An exposed tyrosine stands at one side of this binding site, offering a broad aromatic face and, beside it, backbone groups that can form hydrogen bonds. It belongs to a PRC-barrel domain-containing protein from Archaea, the target of the designs described here. The binder is a helical miniprotein of 78 residues. Every structure is a computer model, and every effect on binding is a prediction made by scoring the modelled interfaces; nothing has been measured.

Target sequence: MLYSILKKCGLTTPIGEKIGKITDLLVDTRGTPWTVKKITLKTRRILGKGFAYPIDQVEKVNKTQKNVRVTGYVEPEPPPTLSKVEMMFLGDLTKKNVVTEDGEKIGKIYNFDVSTVTKPWTVEKVLIKTGIKKRRLRISVDRVKTIEKNVMIKPE

Starting binder sequence: SDEEVRELHRELEEALRRARRNGDPRELLRAAREFRDRAKSEGHTAWFYLILESVFDRVAGDDEEFRRAMKRFSRESQ

The predicted pose of the binder on its target:
């Protein structure tokens, strides 16, 4: 499932009342595949408050209704303010340049392939727009060596 | 507990619907403040804000005077 599609999903209470929209995923990038640790949401209209839920407190994605249900009324957390390698916002990786070890620019990250079949959810691939019109690459996260200003990849 | 949050939700919705029926945005503001304080004392601060936005949207989200009252409450809660 694409990260961009997950961000369109609503979050609901255990009884199905919509309480917000998923804004991002927080992942541990230290292993392969990357594991989703938390989702973030914010209330839509007036309050605009942000929250985070550990992934074990959300249920399976309902692809037909485009929502995700929390399992109970456990108090959510404030969202992290900064990305770390063990808790990285996927949104902070979008638009970063992807480079080889030699510094050759391959393109920019525009999306991710996320498995939501089992928990924890996993990020398996990074999707990259190259400089060539409509040419796109799907690269396994196990090829990601460093995440800094640029994302450096190693050979397959 | 889950029961406390469900009760908070039910009672907050009732209070906001009453304010809406009475056409009284200040009643809504007072209710929001009271339920915020209760939710904090019960350890449900985040659920209060999630529930409040959802209930407000359904009950009074189409009324500009009520929207102004909720914006005032939001500013106070920053």
């Amino acid at each position: 499932m694409l990260y961009s599609i997950l961000k369109k999903c609503g979050l609901t209470t255990p009884i199905g009342e919509k309480i917000g929209k998923i804004t991002d995923l927080l992942v541990d990038t230290r292993g392969t595949p990357w594991t989703v640790k938390k989702i973030t949401l914010k209330t839509r209209r007036i309050l605009g408050k942000g929250f985070a839920y550990p992934i074990d407190q959300v249920e399976k994605v309902n692809k037909t209704q485009k929502n995700v249900r929390v399992t109970g009324y456990v108090e959510p957390e404030p969202p992290p303010t900064l990305s770390k390698v063990e808790m990285m916002f996927l949104g902070d990786l979008t638009k970063k340049n992807v480079v080889t070890e030699d510094g050759e620019k391959i393109g920019k990250i525009y999306n991710f392939d996320v498995s939501t079949v089992t928990k924890p959810w996993t990020v398996e691939k990074v999707l990259i727009k190259t400089g060539i019109k409509k040419r796109r690459l799907r690269i396994s996260v196990d090829r990601v060596k460093t995440i800094e200003k640029n994302v450096m990849i190693k050979p397959e | 507990s889950d029961e406390e949050v469900r009760e908070l939700h039910r009672e907050l919705e009732e209070a906001l619907r009453r304010a809406r029926r009475n056409g009284d945005p200040r009643e809504l503001l007072r209710a929001a403040r009271e339920f915020r304080d209760r939710a904090k004392s019960e350890g449900h601060t985040a659920w209060f804000y999630l529930i409040l936005e959802s209930v407000f949207d359904r009950v009074a989200g189409d009324d500009e005077e009520f929207r102004r009252a909720m914006k005032r409450f939001s500013r106070e809660s920053q």

The tyrosine is the target's Tyr73. Near it lie Ile19, Phe51, Tyr53, Val70 and Pro76, which make a largely nonpolar surface. Further along, a loop running from Thr43 to Lys49 presents Ile46 and Leu47 between charged neighbours, Arg44 and Arg45. Glu17 adds a negative charge. In the starting model, the binder's helices 1 and 3 meet the tyrosine side, while helices 3 and 4 cover the loop.

The first mutant carries Asp2→Ala/Trp47→Met. Here Asp2→Ala/Trp47→Met is predicted to lower binding, and the starting design stays in place. Asp2, on helix 1, originally rests against the target's Tyr73 and hydrogen-bonds to its backbone; alanine keeps only the contact. Trp47, on helix 3, spans Thr13, Ile19, Tyr53, Val70, Tyr73 and Pro76, and its side chain hydrogen-bonds to the backbone of Tyr73 and Val74. Met47 reaches only Tyr73, though its own backbone bonds to Glu75. The loss of aromatic surface and hydrogen bonds probably matters, but the pair does not show which substitution costs more.

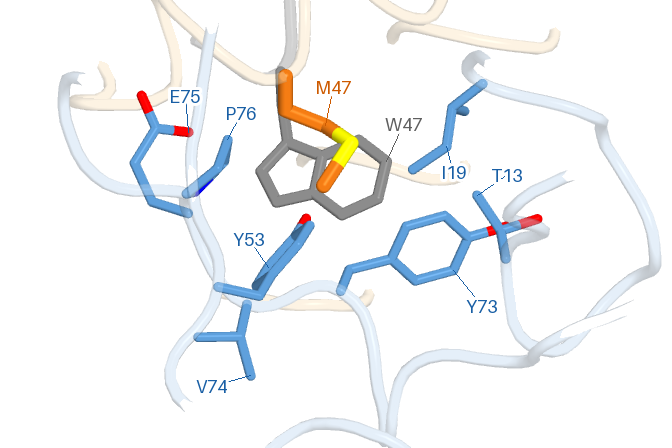
Trp47→Met in the first mutant, with the old side chain in gray, the new one in orange and target residues Thr13, Ile19, Tyr53, Tyr73, Val74, Glu75 and Pro76 in blue. Dashes in these pictures mark polar contacts in a single prediction; the text follows the consensus of the predictions, so the two can differ.

The next mutant, again built on the starting design, combines two helix 3 substitutions. Bottom line on Tyr49→Leu/Glu53→Arg: much poorer predicted binding, so it is not kept. Tyr49 begins against the target's Leu47 and Lys49. Glu53 hydrogen-bonds to Thr43 and to the backbone of Arg45, Ile46 and Leu47. With both changed, the model finds no dependable placement for the binder, so there are no new contacts to compare. Arginine puts a positive charge beside the target's own arginines, a plausible source of trouble, but the pair leaves the blame open.

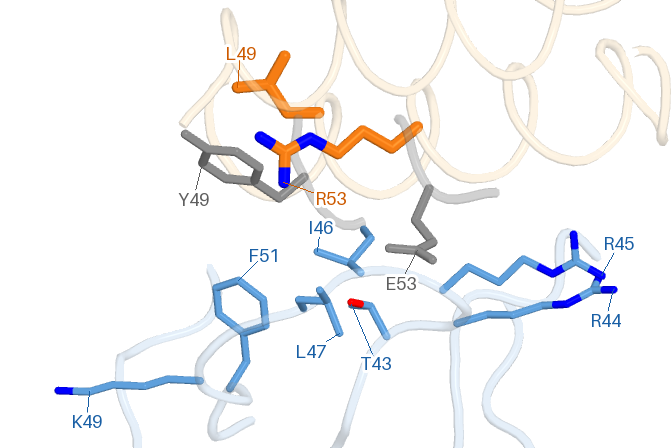
Glu53→Arg and Tyr49→Leu, shown with target residues Thr43, Arg44, Arg45, Ile46, Leu47, Lys49 and Phe51.

Helix 4 supplies the next position, in the mutant Met70→Phe. The Met70→Phe change seems to hurt, with a large predicted loss, and the starting design remains the best so far. Met70 lies against the target's Ile46. No trustworthy pose emerges with phenylalanine, so its contacts cannot be read. The bulkier, more rigid ring may fit poorly where a flexible methionine is accommodated.

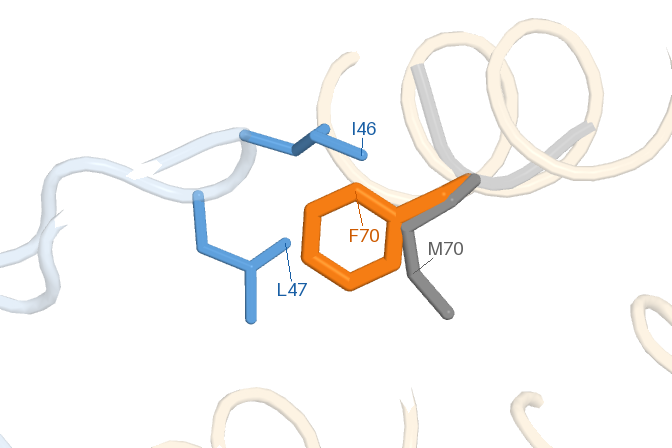
Met70→Phe laid onto the earlier design's pose, near target residues Ile46 and Leu47.

Attention returns to helix 1 and the tyrosine. Note on Arg6→Glu: predicted binding goes up, and this mutant becomes the best design so far. Arg6 rests against the target's Tyr73, and Glu6 does the same. The substitution reverses the charge, yet the listed contacts are unchanged and do not explain the gain.

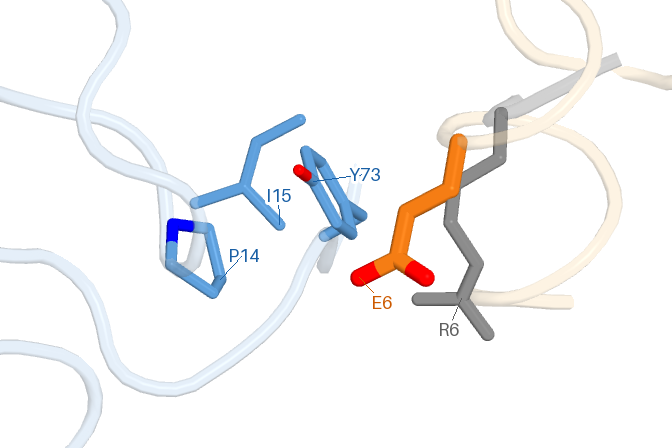
Arg6→Glu, shown with target residues Pro14, Ile15 and Tyr73.

One half of the earlier helix 3 pair is now tried alone, on the design carrying Glu6. Record for Tyr49→Leu. Predicted outcome: gain of affinity. The substitution is carried forward. Tyr49 sits against the target's Leu47; Leu49 keeps that contact and adds Phe51, although the binder's Ser74 loses its hydrogen bond to the backbone of Ile46. A compact, wholly nonpolar side chain probably suits these nonpolar neighbours. Because Leu49 helps here, the earlier failure more likely stems from Glu53→Arg, or from the combination.

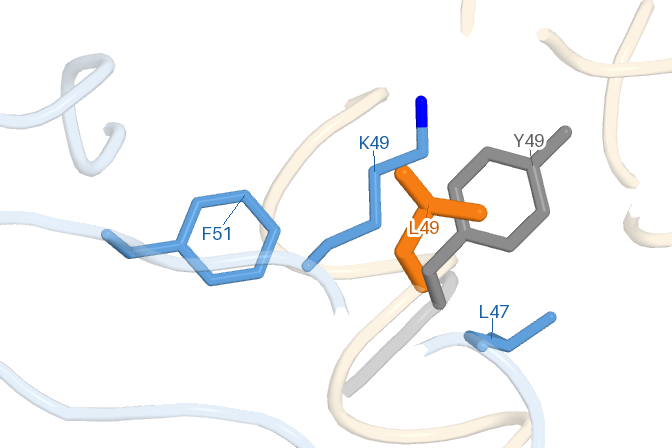
Tyr49→Leu, shown with target residues Leu47, Lys49 and Phe51.

The next mutant changes a loop residue, with Gly61→Pro. The binder with Gly61→Pro is expected to match the best design so far, which is retained. Gly61 has no steady contact with the target, and Pro61 only grazes Arg45. Elsewhere, Met70 gains a contact with Leu47 while Glu53 loses one with Arg45. These small shifts are consistent with a neutral result.

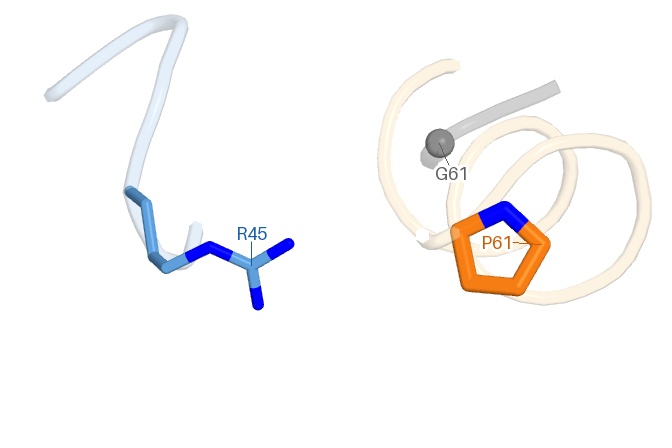
Gly61→Pro, shown with target residue Arg45.

Two charged positions change together in the next mutant. Here Asp57→Glu/Lys71→Glu is predicted to keep binding steady, and the best design so far is unchanged. Asp57, on helix 3, forms a salt bridge with the target's Arg45; Glu57 preserves it and also lies against the arginine. Lys71, on helix 4, has only a marginal contact with Ile46, which Glu71 gives up. Keeping the negative charge at position 57 probably explains why so little changes there.

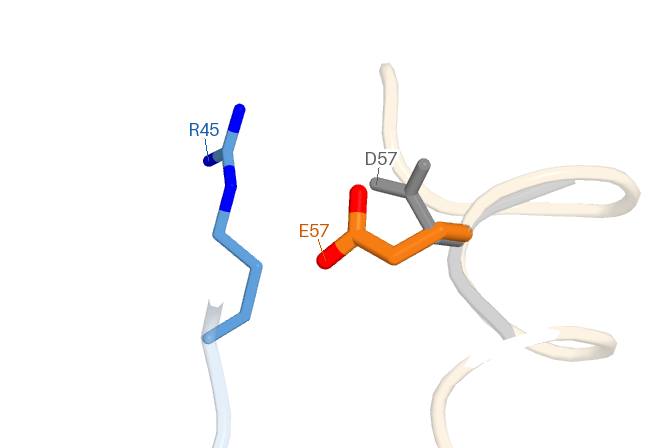
Asp57→Glu, shown with target residue Arg45.

Trp47 is now tested without a companion substitution. Bottom line on Trp47→Met: poorer predicted binding, and tryptophan stays. Met47 keeps contact with Ile19 and Tyr73 but loses Tyr53, Val70 and Pro76, along with the side-chain hydrogen bonds to the backbone of Tyr73 and Val74. Its backbone bonds to Glu75 instead. Glu6 gains contact with Ile15 and a hydrogen bond to Tyr73, and His9 gains one to Glu17, yet these do not appear to compensate. Methionine is nonpolar but lacks both the aromatic breadth and the polar ring group of tryptophan.

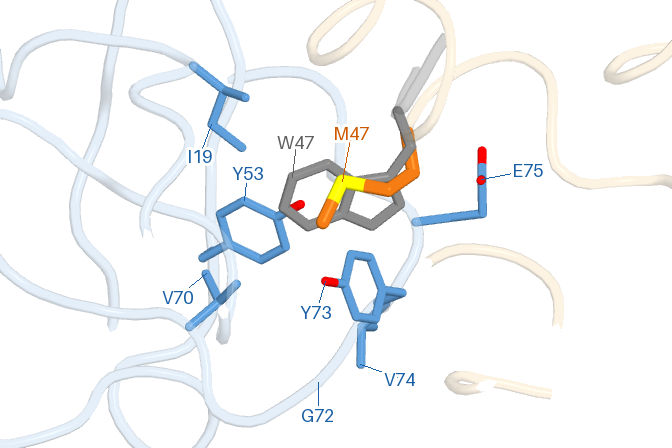
Trp47→Met on its own, shown with target residues Ile19, Tyr53, Val70, Gly72, Tyr73, Val74 and Glu75.

The loop glycine is revisited with an acidic residue. The Gly61→Asp change seems to hurt in the prediction, and glycine is kept. Neither Gly61 nor Asp61 has a steady target contact. The only listed loss is Glu53's contact with Ile46, too little to explain the result with assurance.

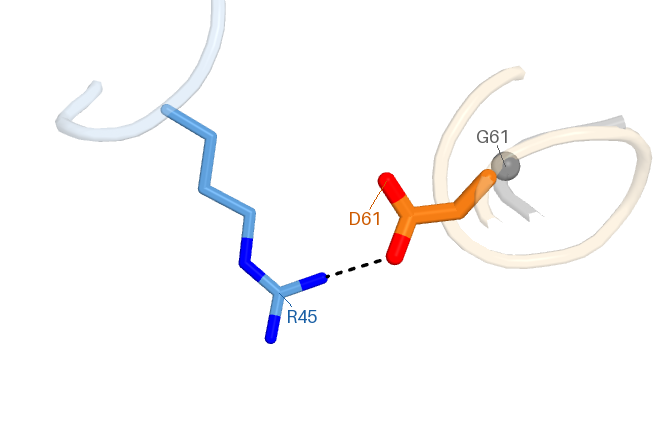
Gly61→Asp, shown with target residue Arg45.

The following mutant joins helix 1 to helix 3. Note on Glu6→Arg/Glu53→Met: predicted binding goes down sharply, and neither substitution is adopted. Glu6 sits against Tyr73. Glu53 touches Thr43, Arg45, Ile46 and Leu47 and hydrogen-bonds to the backbone of the last three. The model offers no reliable pose for the mutant. Methionine lacks the carboxylate that makes those hydrogen bonds, a likely handicap, but the two effects are not separated.

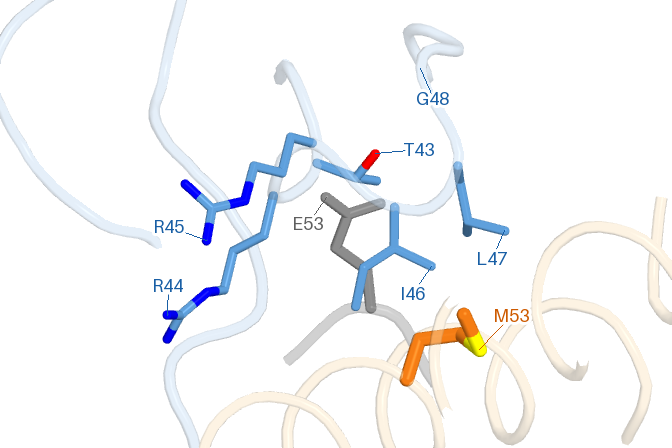
Glu53→Met, shown with target residues Thr43, Arg44, Arg45, Ile46, Leu47 and Gly48.

Another pair spans helices 2 and 3. Record for Arg36→His/Ser54→Ala. Predicted outcome: gain of affinity. Both substitutions are carried forward. Residue 36 has no steady target contact before or after. Ser54 hydrogen-bonds to Glu17 and to the backbone of Lys18; Ala54 gives up both bonds but lies against Glu17 and Ile19. His9 now hydrogen-bonds to Glu17, and Met70 reaches Leu47, while Glu53 loses contact with Thr43. Alanine's small nonpolar side chain plausibly suits Ile19, but the gain belongs to the pair.

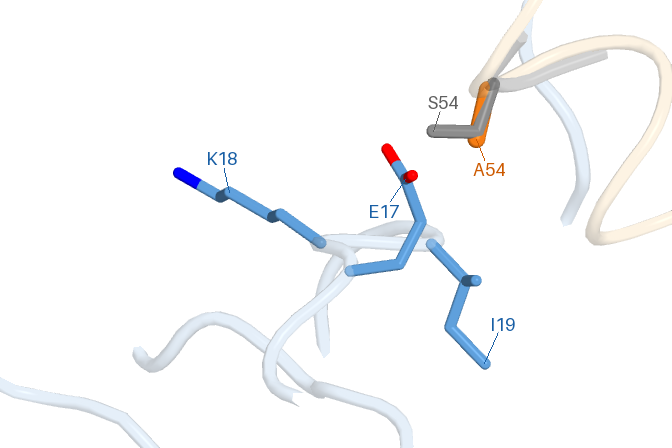
Ser54→Ala, shown with target residues Glu17, Lys18 and Ile19.

Position 47 is tested again, this time with another aromatic residue. The binder with Trp47→Phe is predicted to underperform the best design so far by a wide margin, so tryptophan remains. Phe47 touches Tyr73, Glu75 and Pro76, but loses Ile19, Tyr53, Val70 and the side-chain hydrogen bonds to the backbone of Tyr73 and Val74. Asp2 also loses its hydrogen bond to Tyr73's backbone. New contacts from Glu6 to Ile15 and Tyr73 do not seem to make up the deficit. An aromatic ring alone is apparently insufficient; phenylalanine is smaller and has no polar group.

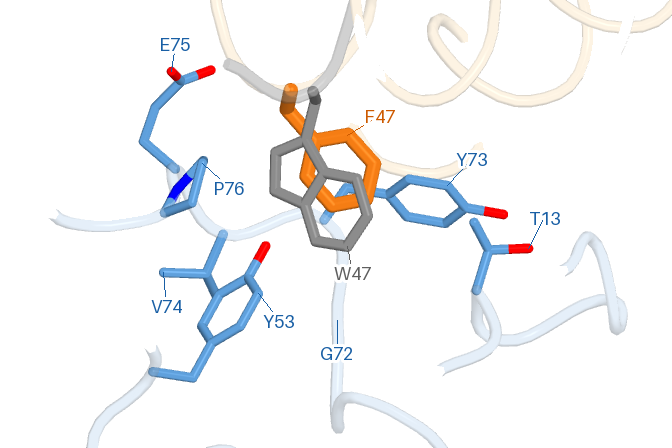
Trp47→Phe, shown with target residues Thr13, Tyr53, Gly72, Tyr73, Val74, Glu75 and Pro76.

Two conservative substitutions on helix 3 make the next mutant. Here Ile51→Leu/Asp57→Glu is predicted to lower binding greatly, and both original residues stay. Ile51 has no steady target contact, and Asp57 now only brushes Arg44. The mutant yields no trustworthy pose. Asp57→Glu was tolerated earlier alongside another substitution, which directs suspicion towards Ile51→Leu without proving it; the contacts do not settle the matter.

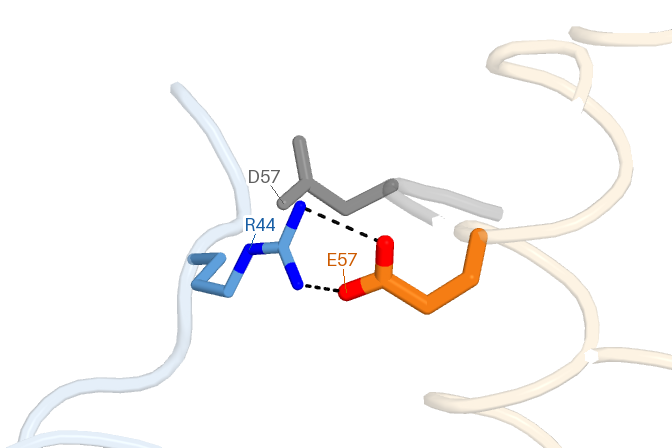
Asp57→Glu, shown with target residue Arg44.

The next substitution adds a hydroxyl group to an aromatic residue on helix 4. Bottom line on Phe73→Tyr: much poorer predicted binding, and phenylalanine is retained. The binder's Phe73 lies against the target's Leu47, whereas its replacement makes only slight contact there. Glu6 gains a hydrogen bond to the target's own Tyr73, without evident benefit. The added polarity probably sits badly beside leucine.

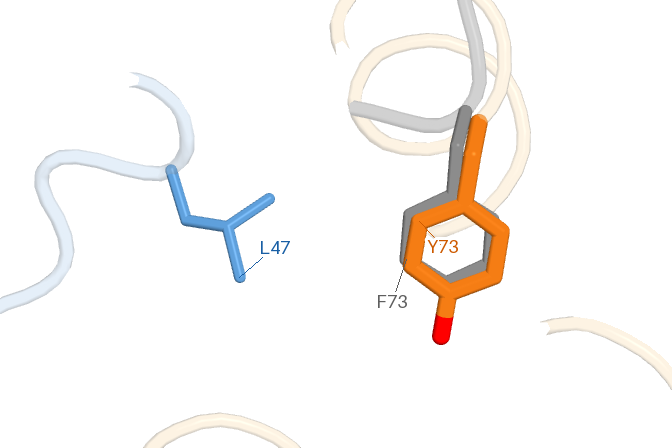
Phe73→Tyr in the binder, shown with target residue Leu47.

Glu53 changes once more, together with a helix 4 neighbour. The Glu53→Lys/Ser74→Leu change seems to hurt, with a large predicted loss, and it is set aside. Glu53 hydrogen-bonds to the backbone of Arg44, Ile46 and Leu47; Lys53 retains only contact with Ile46. Ser74 loses its hydrogen bond to Ile46's backbone, while Leu74 touches both Ile46 and Leu47. Leu49 also loses Lys49 and Phe51, and Leu50 loses Leu41. Lysine's positive charge near Arg44 and Arg45 is a likely liability, but the pair cannot apportion the damage.

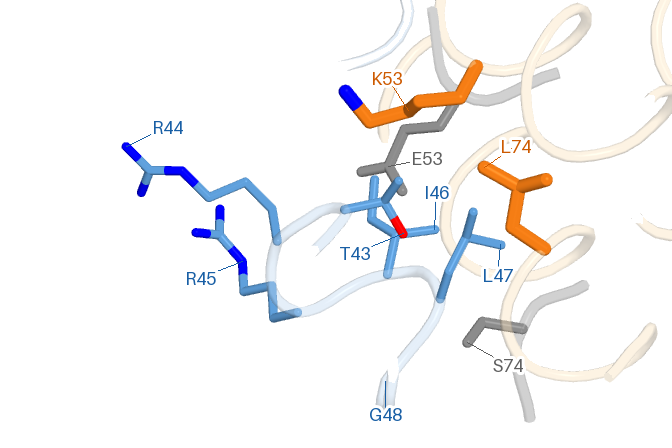
Glu53→Lys and Ser74→Leu, shown with target residues Thr43, Arg44, Arg45, Ile46, Leu47 and Gly48.

The next mutant alters the binder's last residue. Note on Gln78→Ser: predicted binding stays put, and glutamine is kept. Neither side chain has a steady target contact, which fits the absence of an effect.

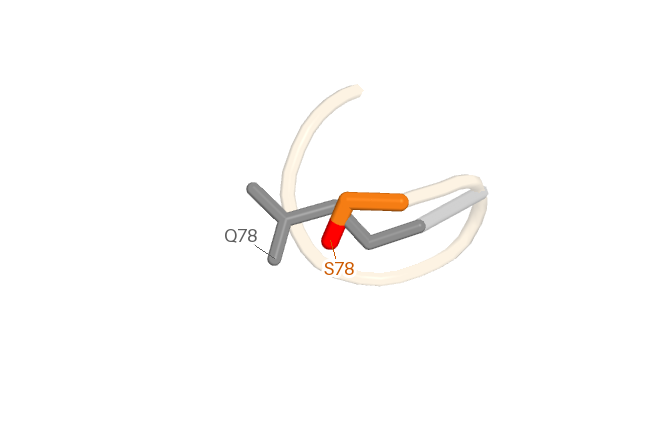
Gln78→Ser, with no target residue close enough to be drawn.

The best design overall is therefore the one carrying Arg6→Glu, Tyr49→Leu, Arg36→His and Ser54→Ala. Its predicted binding is far better than that of the starting design.

Final binder sequence: SDEEVEELHRELEEALRRARRNGDPRELLRAAREFHDRAKSEGHTAWFLLILEAVFDRVAGDDEEFRRAMKRFSRESQ

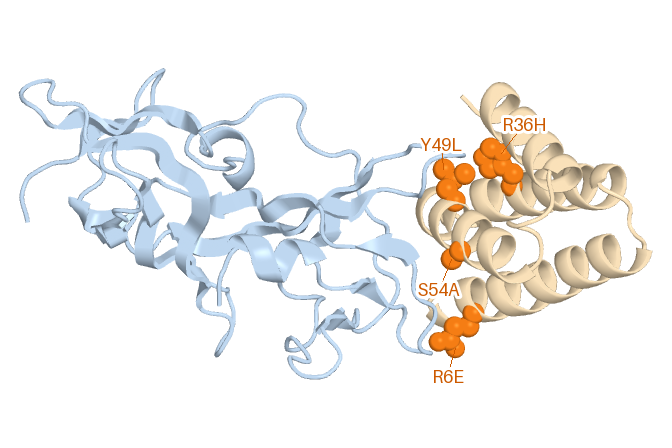
The whole final complex, with the target in pale blue, the binder in pale orange and the side chains that differ from the start as orange spheres.

The predictions favor a binder that treats this target as two connected surfaces. Around the target's Tyr73, position 47 needs tryptophan: methionine and phenylalanine both lose contacts and side-chain hydrogen bonds, and both score worse. Glutamate at position 6 is favored over arginine, though the contacts do not say why. Asp2 is worth keeping for its hydrogen bond, but its separate value is untested.

Along the loop, position 53 favors glutamate, whose side chain hydrogen-bonds to the target's backbone. Arginine, methionine and lysine all appear in mutants that fare far worse, always with a partner; the case against arginine is strongest, since its partner, Tyr49→Leu, helps alone. Nonpolar side chains of the right shape suit the surface around Leu47: leucine at 49, methionine rather than phenylalanine at 70, and phenylalanine rather than tyrosine at 73. Alanine at 54 is a reasonable choice beside Ile19, with its credit still shared with histidine at 36.

Away from direct contact, caution still pays. Position 61 tolerates proline but not aspartate, and Ile51 is best left alone until leucine is tested there by itself. Above all, the predictions advise against trading Trp47 for a smaller side chain, placing positive charge at position 53, or adding polarity where the binder meets Leu47.